# Nanobody mutations at the surface of a PRC-barrel protein

The target was a PRC-barrel domain-containing protein from an unclassified Streptomyces. Its binding site consisted mainly of strands and loops, mixing hydrophobic side chains with serines and charged residues.

Target sequence, possibly one domain of the protein: MLLSEISGRTVMSAAEATTLGVVDGLVLAPGRGRVAALRLRRTGGSANLLPWSGIRAVGEDAVMAADRDALRRPDGELKPLAEASEDLVGKRLLTDAGTDEGQLADIDFSADSGVVLALRTDSGQYPGTALVGIGSYAAVLRVP

Starting nanobody (VHH): EVQLVESGGGLVQAGGSLRLSCVASGITISNDLMAWYRQPPGNERDWVATIVDSESVEADSVKGRFTVSRDNAKNTLYLQMNSLEPEDTATYYCWDYDYEIWGQGTLVTVSS

Folding the sequences together gives this model.
């Protein structure tokens, strides 16, 4: 599943049958090749992250959260990840040797597990485990 | 001593199949982030496939033809390669992201 495909998808609470917001982006866990959380907009408050553990299902028409309490503020261990993961699409890519690899164009991830399947660039692709750091200037890829 | 040892390479005709093995010793790989890479003659090393937990991902060039699996009882990672093409000719390497080690490589030659 691509980030571009899930962006704008409605997020609903299964327990309350209410809309919680819409998908706006991903929060990545660098070095582990995983999605840590979905970033939402239109949540009505500061709790705008849906941790992967709070997802019941990624459906074709909606993302289902277990209940309204699944949303989190960007705090604790999620805070630095959420801040680093802002504006992922278009972010400059550098290798750990300082070589420019273009820009991040899209992210392919498993809807079932949250494993990052590929980082897609304007010129190619990398495994999700290649991403070892995300900063304001660039994301860093380790190519072994 | 910690090492990864690839095997199963060889000469195969286009359209054929091979199964590569990567046997780990000195470490247990059952939950490690691991990948297959390949280096075509005269070229750089390219990503082929990655296994994370029980989920495998293949690069677009091999998707639908190659499958990564792991046998925890044998401490072994596998690459099943089907519908081989001459452009798949390369030395194939096993990589463990958690221990940051390479195997020695196994040569696959696909003839037309």
């Amino acid at each position: 599943m691509l980030l571009s495909e899930i962006s704008g998808r409605t997020v609903m609470s299964a327990a309350e049958a209410t809309t919680l917001g819409v998908v706006d982006g991903l929060v990545l866990a660098p070095g582990r090749g995983r999605v840590a959380a979905l970033r939402l907009r239109r949540t009505g408050g500061s709790a705008n992250l849906l941790p992967w553990s709070g997802i019941r299902a990624v459906g074709e028409d909606a993302v289902m959260a277990a209940d309204r309490d699944a949303l989190r503020r960007p705090d604790g261990e999620l805070k630095p990840l959420a801040e680093a993961s802002e504006d992922l699409v278009g972010k400059r890519l550098l290798t750990d040797a300082g070589t420019d690899e273009g820009q991040l164009a899209d992210i392919d991830f498993s809807a079932d597990s949250g494993v990052v399947l590929a980082l897609r660039t304007d010129s190619g692709q990398y495994p999700g485990t290649a991403l070892v750091g995300i900063g304001s200037y660039a994301a860093v890829l380790r190519v072994p | 001593e910690v090492q990864l040892v690839e095997s199963g390479g060889g000469l195969v005709q286009a359209g054929g199949s091979l199964r590569l093995s990567c046997v780990a010793s000195g470490i247990t790989i059952s939950n490690d982030l691991m990948a297959w890479y390949r280096q075509p003659p005269g070229n750089e090393r390219d990503w082929v496939a990655t296994i994370v937990d029980s989920e495998s991902v293949e690069a677009d060039s091999v998707k639908g033809r190659f499958t990564v699996s792991r046998d925890n009882a044998k401490n072994t990672l596998y690459l099943q390669m089907n519908s081989l093409e001459p452009e798949d000719t390369a030395t194939y390497y096993c990589w463990d992201y958690d221990y940051e080690i390479w195997g020695q490589g196994t040569l696959v030659t696909v003839s037309s």

The nanobody's second complementarity-determining region (CDR2) lay against target Ser110, Ser113, Val115 and Leu117, while CDR1 and CDR3 met target Arg32 and Thr129. Its framework reached target Arg120, Gln125 to Pro127, and Pro144.

All structures and changes in binding were computed, and none was confirmed by experiment. Each candidate carried mutations in the parent, the best nanobody so far, and these were kept only if it came out ahead.

## CDR2 and the neighbouring loops

The first candidate, Glu55Arg, replaced a CDR2 glutamate that hydrogen-bonded to target Ser110 and Ser113. It came out far behind in the prediction. No reliable binding geometry emerged, but a long, positive side chain was plausibly a poor substitute for a carboxylate accepting bonds from serine hydroxyls.

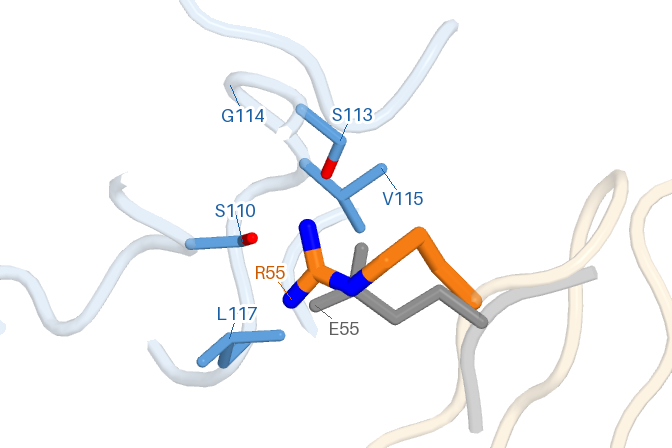
Glu55Arg is overlaid on the parent's pose near target Ser110 and Ser113, with the old side chain gray, the new one orange and target residues blue. Dashes in these pictures mark polar contacts in a single prediction; the description keeps to bonds found in a majority of the models.

Leu33Phe in CDR1 was paired with Asp98Glu in CDR3. The leucine had rested against target Arg32 and Thr129, and the aspartate had formed a salt bridge with that arginine. The pair was predicted to be neutral. Phe33 kept only the threonine contact and Glu98 had no stable partner, suggesting that the arginine contacts were dispensable.

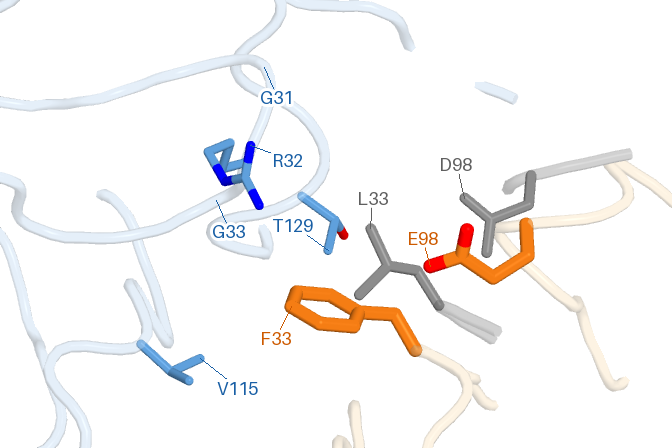
Leu33Phe and Asp98Glu are shown with target Arg32, Val115 and Thr129.

Thr50Ile and Val57Ile altered a CDR2 threonine that grazed target Pro127 and Thr129 and a valine that lay on target Leu117. The modelled interaction became much weaker. The nanobody could not be placed reliably; added bulk may have crowded the interface, but neither mutation was tested alone.

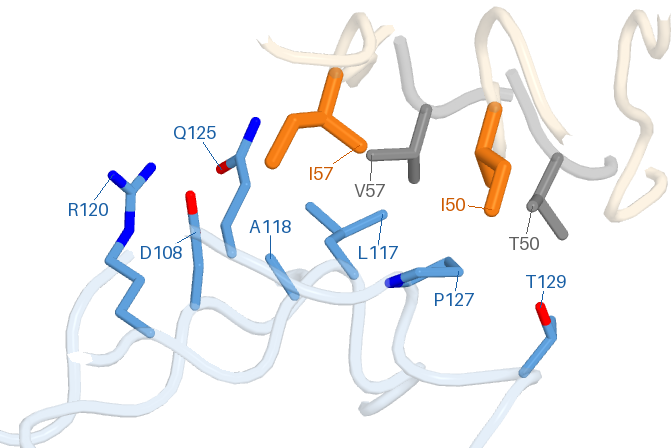
Thr50Ile and Val57Ile appear with target Leu117, Pro127 and Thr129.

Ala59Ser added a hydroxyl to a CDR2 residue in marginal contact with target Gln125. Predicted binding was essentially unchanged. The serine also only brushed that glutamine, and binder Asp60 lost its backbone hydrogen bond to it, apparently at little cost.

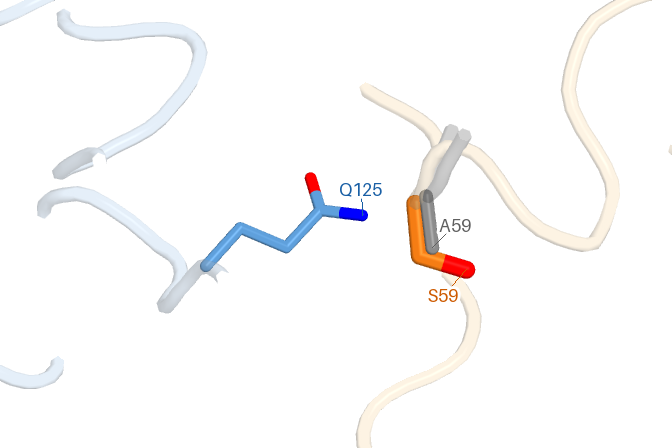
Ala59Ser is shown beside target Gln125.

Val57Pro and Ala59Thr changed the valine on target Leu117 and the alanine near target Gln125. This candidate came out level with the parent in the prediction. Proline preserved the leucine contact, and threonine hydrogen-bonded to the glutamine. Binder Lys63 now lay near target Arg120, where repulsion may have offset any gain.

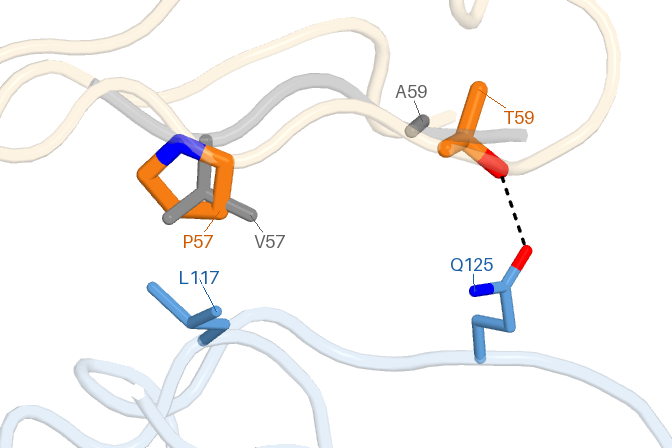
Val57Pro and Ala59Thr are drawn with target Leu117 and Gln125.

Thr50Ile was next combined with Glu55Arg, altering both the light contact with target Pro127 and Thr129 and the hydrogen bonds to target Ser110 and Ser113. The combination was predicted to be deleterious. As with the earlier candidates bearing either mutation, the geometry was uncertain, so contacts could not explain the loss.

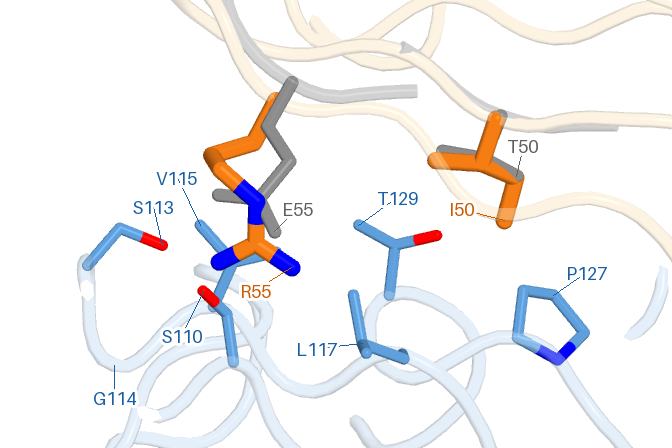
Thr50Ile and Glu55Arg are overlaid on the parent's pose near target Ser110, Ser113, Pro127 and Thr129.

Asp53Asn in CDR2 and Glu100Arg in CDR3 replaced acids that formed salt bridges with target Arg34 and Arg142, respectively. The modelled interaction weakened. Asn53 merely skimmed target Ser113, and Arg100 made no lasting contact. Despite new packing elsewhere, a shift toward positive charge probably suited this arginine-rich surface poorly.

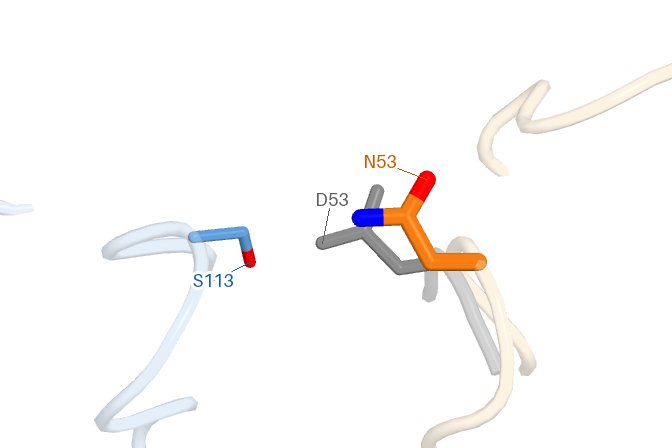
Asp53Asn is shown near target Ser113, with the parent overlaid on the new pose.

Val52Tyr and Ala59Leu enlarged two CDR2 residues, one resting on target Val115 and the other scarcely reaching target Gln125. The candidate came out ahead in the prediction and became the parent. Tyr52 covered target Ser113 and Val115, and Leu59 lay firmly against the glutamine. Binder Glu55 and Val57 gained packing with target Ser110 and Ala118, respectively. The broader contact probably outweighed the loss of the salt bridge between binder Glu100 and target Arg142.

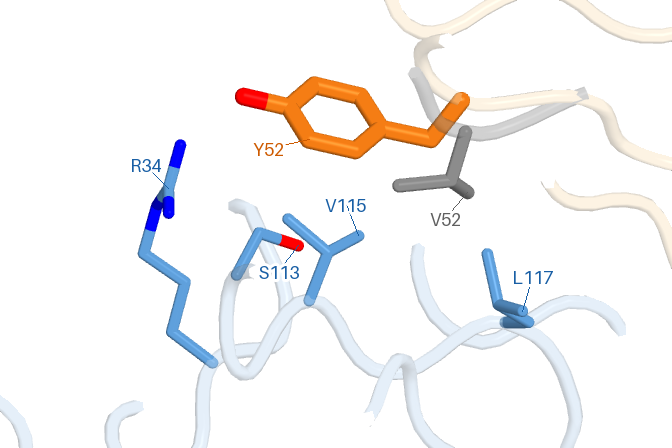
Val52Tyr is shown with target Arg34, Ser113 and Val115, with the earlier parent overlaid on the new pose.

## CDR3 beside target Thr129

Tyr97His replaced a ring that, in this parent, lay against target Arg32 and Thr129 and hydrogen-bonded to the backbone of target Gly31. The mutation was predicted to be beneficial and was carried forward. His97 retained only the threonine contact. Binder Asp98 lost its salt bridge to target Arg32, while binder Tyr52 gained a hydrogen bond to target Arg34. The smaller ring may have let the loops settle differently, although the contacts offered no clear explanation.

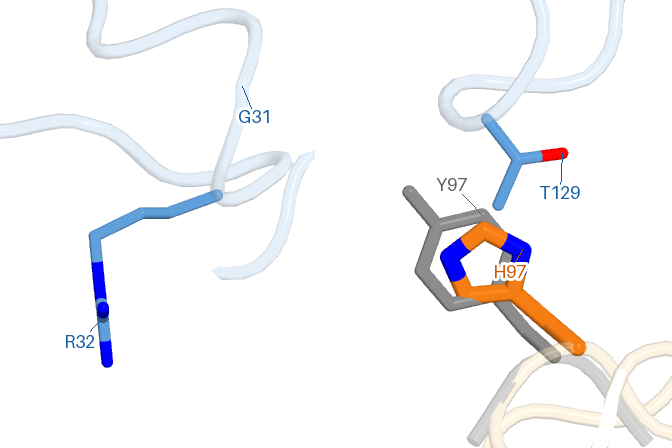
Tyr97His appears with target Gly31, Arg32 and Thr129.

## CDR2 beside target Gln125

Leu59Tyr put an aromatic ring in place of the leucine lying against target Gln125. The candidate fell behind in the prediction. Tyrosine touched the same residue, so the cause was unclear, though its larger, more rigid side chain may have fitted less well.

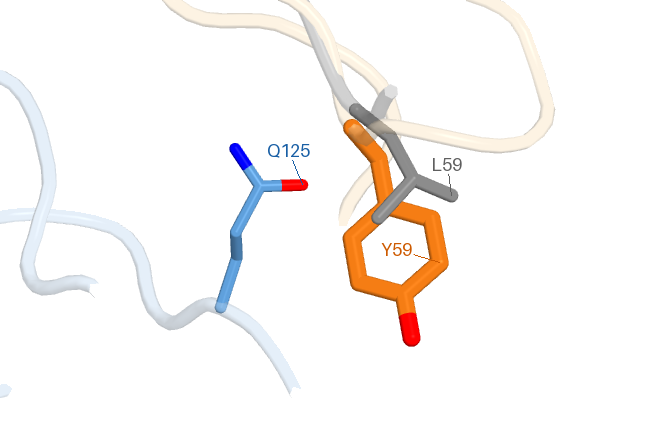
Leu59Tyr is drawn beside target Gln125.

Glu58Gln removed the charge from a neighbour that only brushed target Gln125. Its predicted effect was neutral. The new side chain stayed equally peripheral, which probably explained why the charge mattered little.

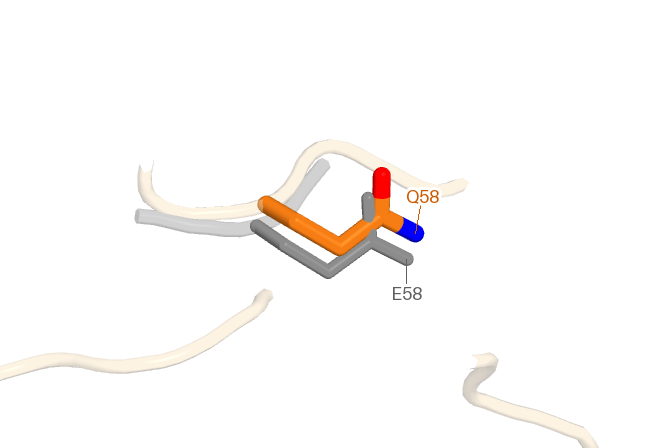
Glu58Gln is shown with no target residue near enough to be drawn.

## The CDR2 face and its flanks

Glu55Thr was combined with the reversion His97Tyr. The glutamate had hydrogen-bonded to target Ser110, close to the like charge of target Asp112, and the histidine had rested on target Thr129. The modelled interaction weakened sharply. Thr55 touched target Leu117 instead of the serine, while Tyr97 kept the histidine's contact. Both the lost hydrogen bond and the reversal of an earlier gain probably contributed.

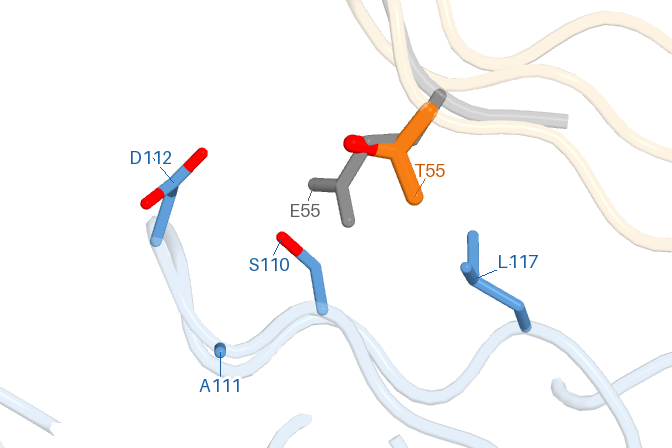
Glu55Thr appears with target Ser110, Asp112 and Leu117.

Tyr52Ala removed a side chain that hydrogen-bonded to target Arg34 and covered target Ser113 and Val115. The prediction showed little change. Alanine still reached the valine, and binder Asp53 gained hydrogen bonds to target Ser110 and Ser113, as did binder Glu55 to the backbone of target Ala111. These bonds may have compensated, or Leu59 may have supplied most of the earlier joint gain.

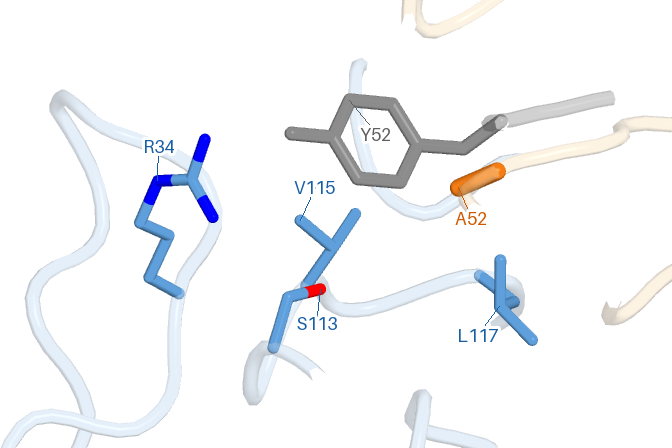
Tyr52Ala is shown with target Arg34, Ser113 and Val115.

Leu33Phe and Val57Leu enlarged the leucine touching target Val115 and Thr129 and the valine touching target Leu117 and Ala118. Together they were predicted to be strongly deleterious. Both kept their partners and Leu57 also reached target Asp108, but binder Tyr52 and Glu55 lost packing against target Ser113 and Ser110, respectively. Since Phe33 had been tolerated in another pair, crowding at position 57 was the likelier cause.

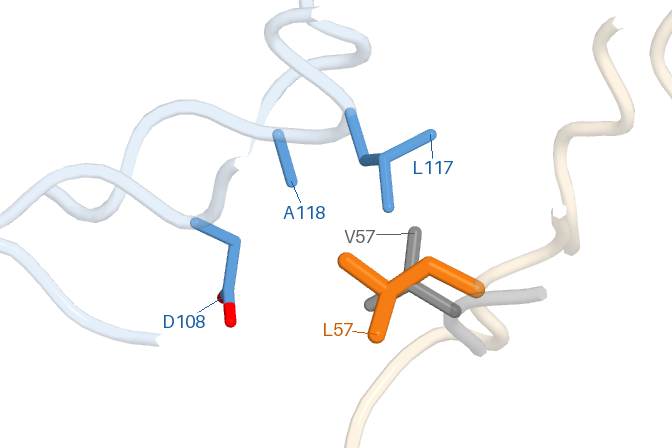
Val57Leu is drawn with target Asp108, Leu117 and Ala118.

Thr28Asp changed a CDR1 residue with no persistent target contact, while Glu55Asp shortened the acid bonded to target Ser110. The modelled interaction grew stronger, and both mutations were kept. Asp28 gained no partner, and Asp55 preserved the serine bond, still near target Asp112. Binder Trp47 and Val57 gained contacts with target Ala118 and Asp108, respectively, and binder Asp98 regained its salt bridge to target Arg32. Closer seating or added negative charge could have helped, but the two mutations were not separated.

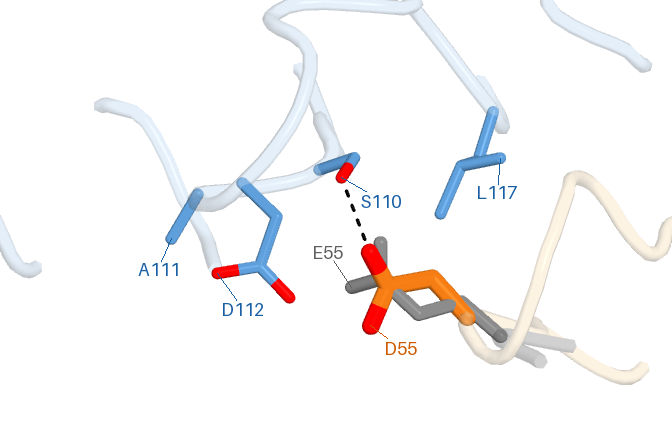
Glu55Asp appears with target Ser110, Ala111 and Asp112.

Val57Leu was paired with Trp95Val, changing the valine on target Asp108, Leu117 and Ala118 and a CDR3 tryptophan on target Pro144. The candidate finished far behind in the prediction. Leu57 kept the same partners, but Val95 made no stable contact, and binder Trp102 and Trp47 lost target Pro144 and Ala118, respectively. Loss of aromatic packing around the proline and extra bulk at position 57 were both plausible causes.

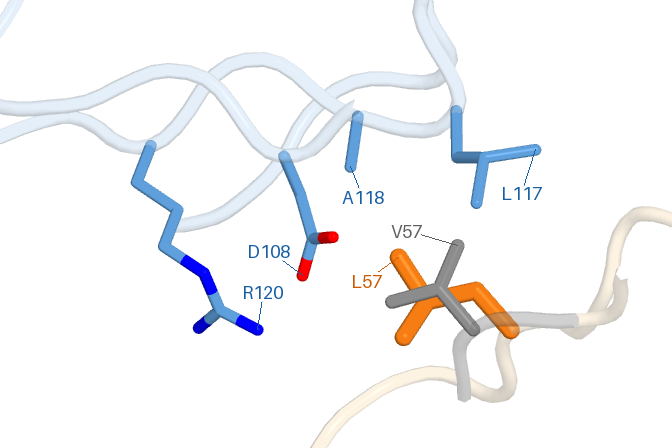
Val57Leu is shown with target Asp108, Leu117, Ala118 and Arg120.

## The assembled interface

The best design carried Thr28Asp, Val52Tyr, Glu55Asp, Ala59Leu and Tyr97His. It came out far ahead of the starting nanobody in the prediction, with a confidently modelled interface.

Final sequence: EVQLVESGGGLVQAGGSLRLSCVASGIDISNDLMAWYRQPPGNERDWVATIYDSDSVELDSVKGRFTVSRDNAKNTLYLQMNSLEPEDTATYYCWDHDYEIWGQGTLVTVSS

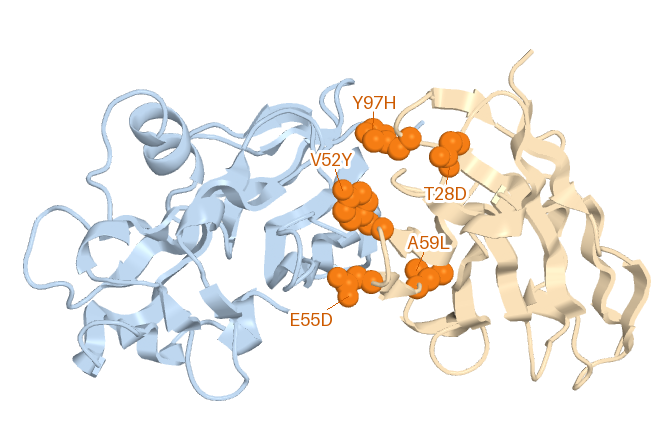
The whole final complex shows the target in pale blue, the nanobody in pale orange and the mutated side chains as orange spheres.

In the binder's CDR2, the predictions favored an acid at position 55 to hydrogen-bond with target Ser110, a compact nonpolar residue at 57 against target Leu117, and leucine at 59 against target Gln125. Binder positions 52 and 58 were more permissive. In CDR3, histidine was preferred to tyrosine at 97, beside target Thr129.

The best model also retained binder Tyr37, Trp95 and Trp102 around target Pro144, binder Trp47 against target Gln125 and Pro127, and a salt bridge from binder Asp60 to target Arg120, although none was tested alone. The predictions argued against arginine at binder position 55 and tyrosine at 59. On the weaker evidence of paired mutations, they also disfavored isoleucine at 50, leucine or isoleucine at 57, removing the ring at 95, and replacing the acids at 53 and 100 with neutral or positive side chains.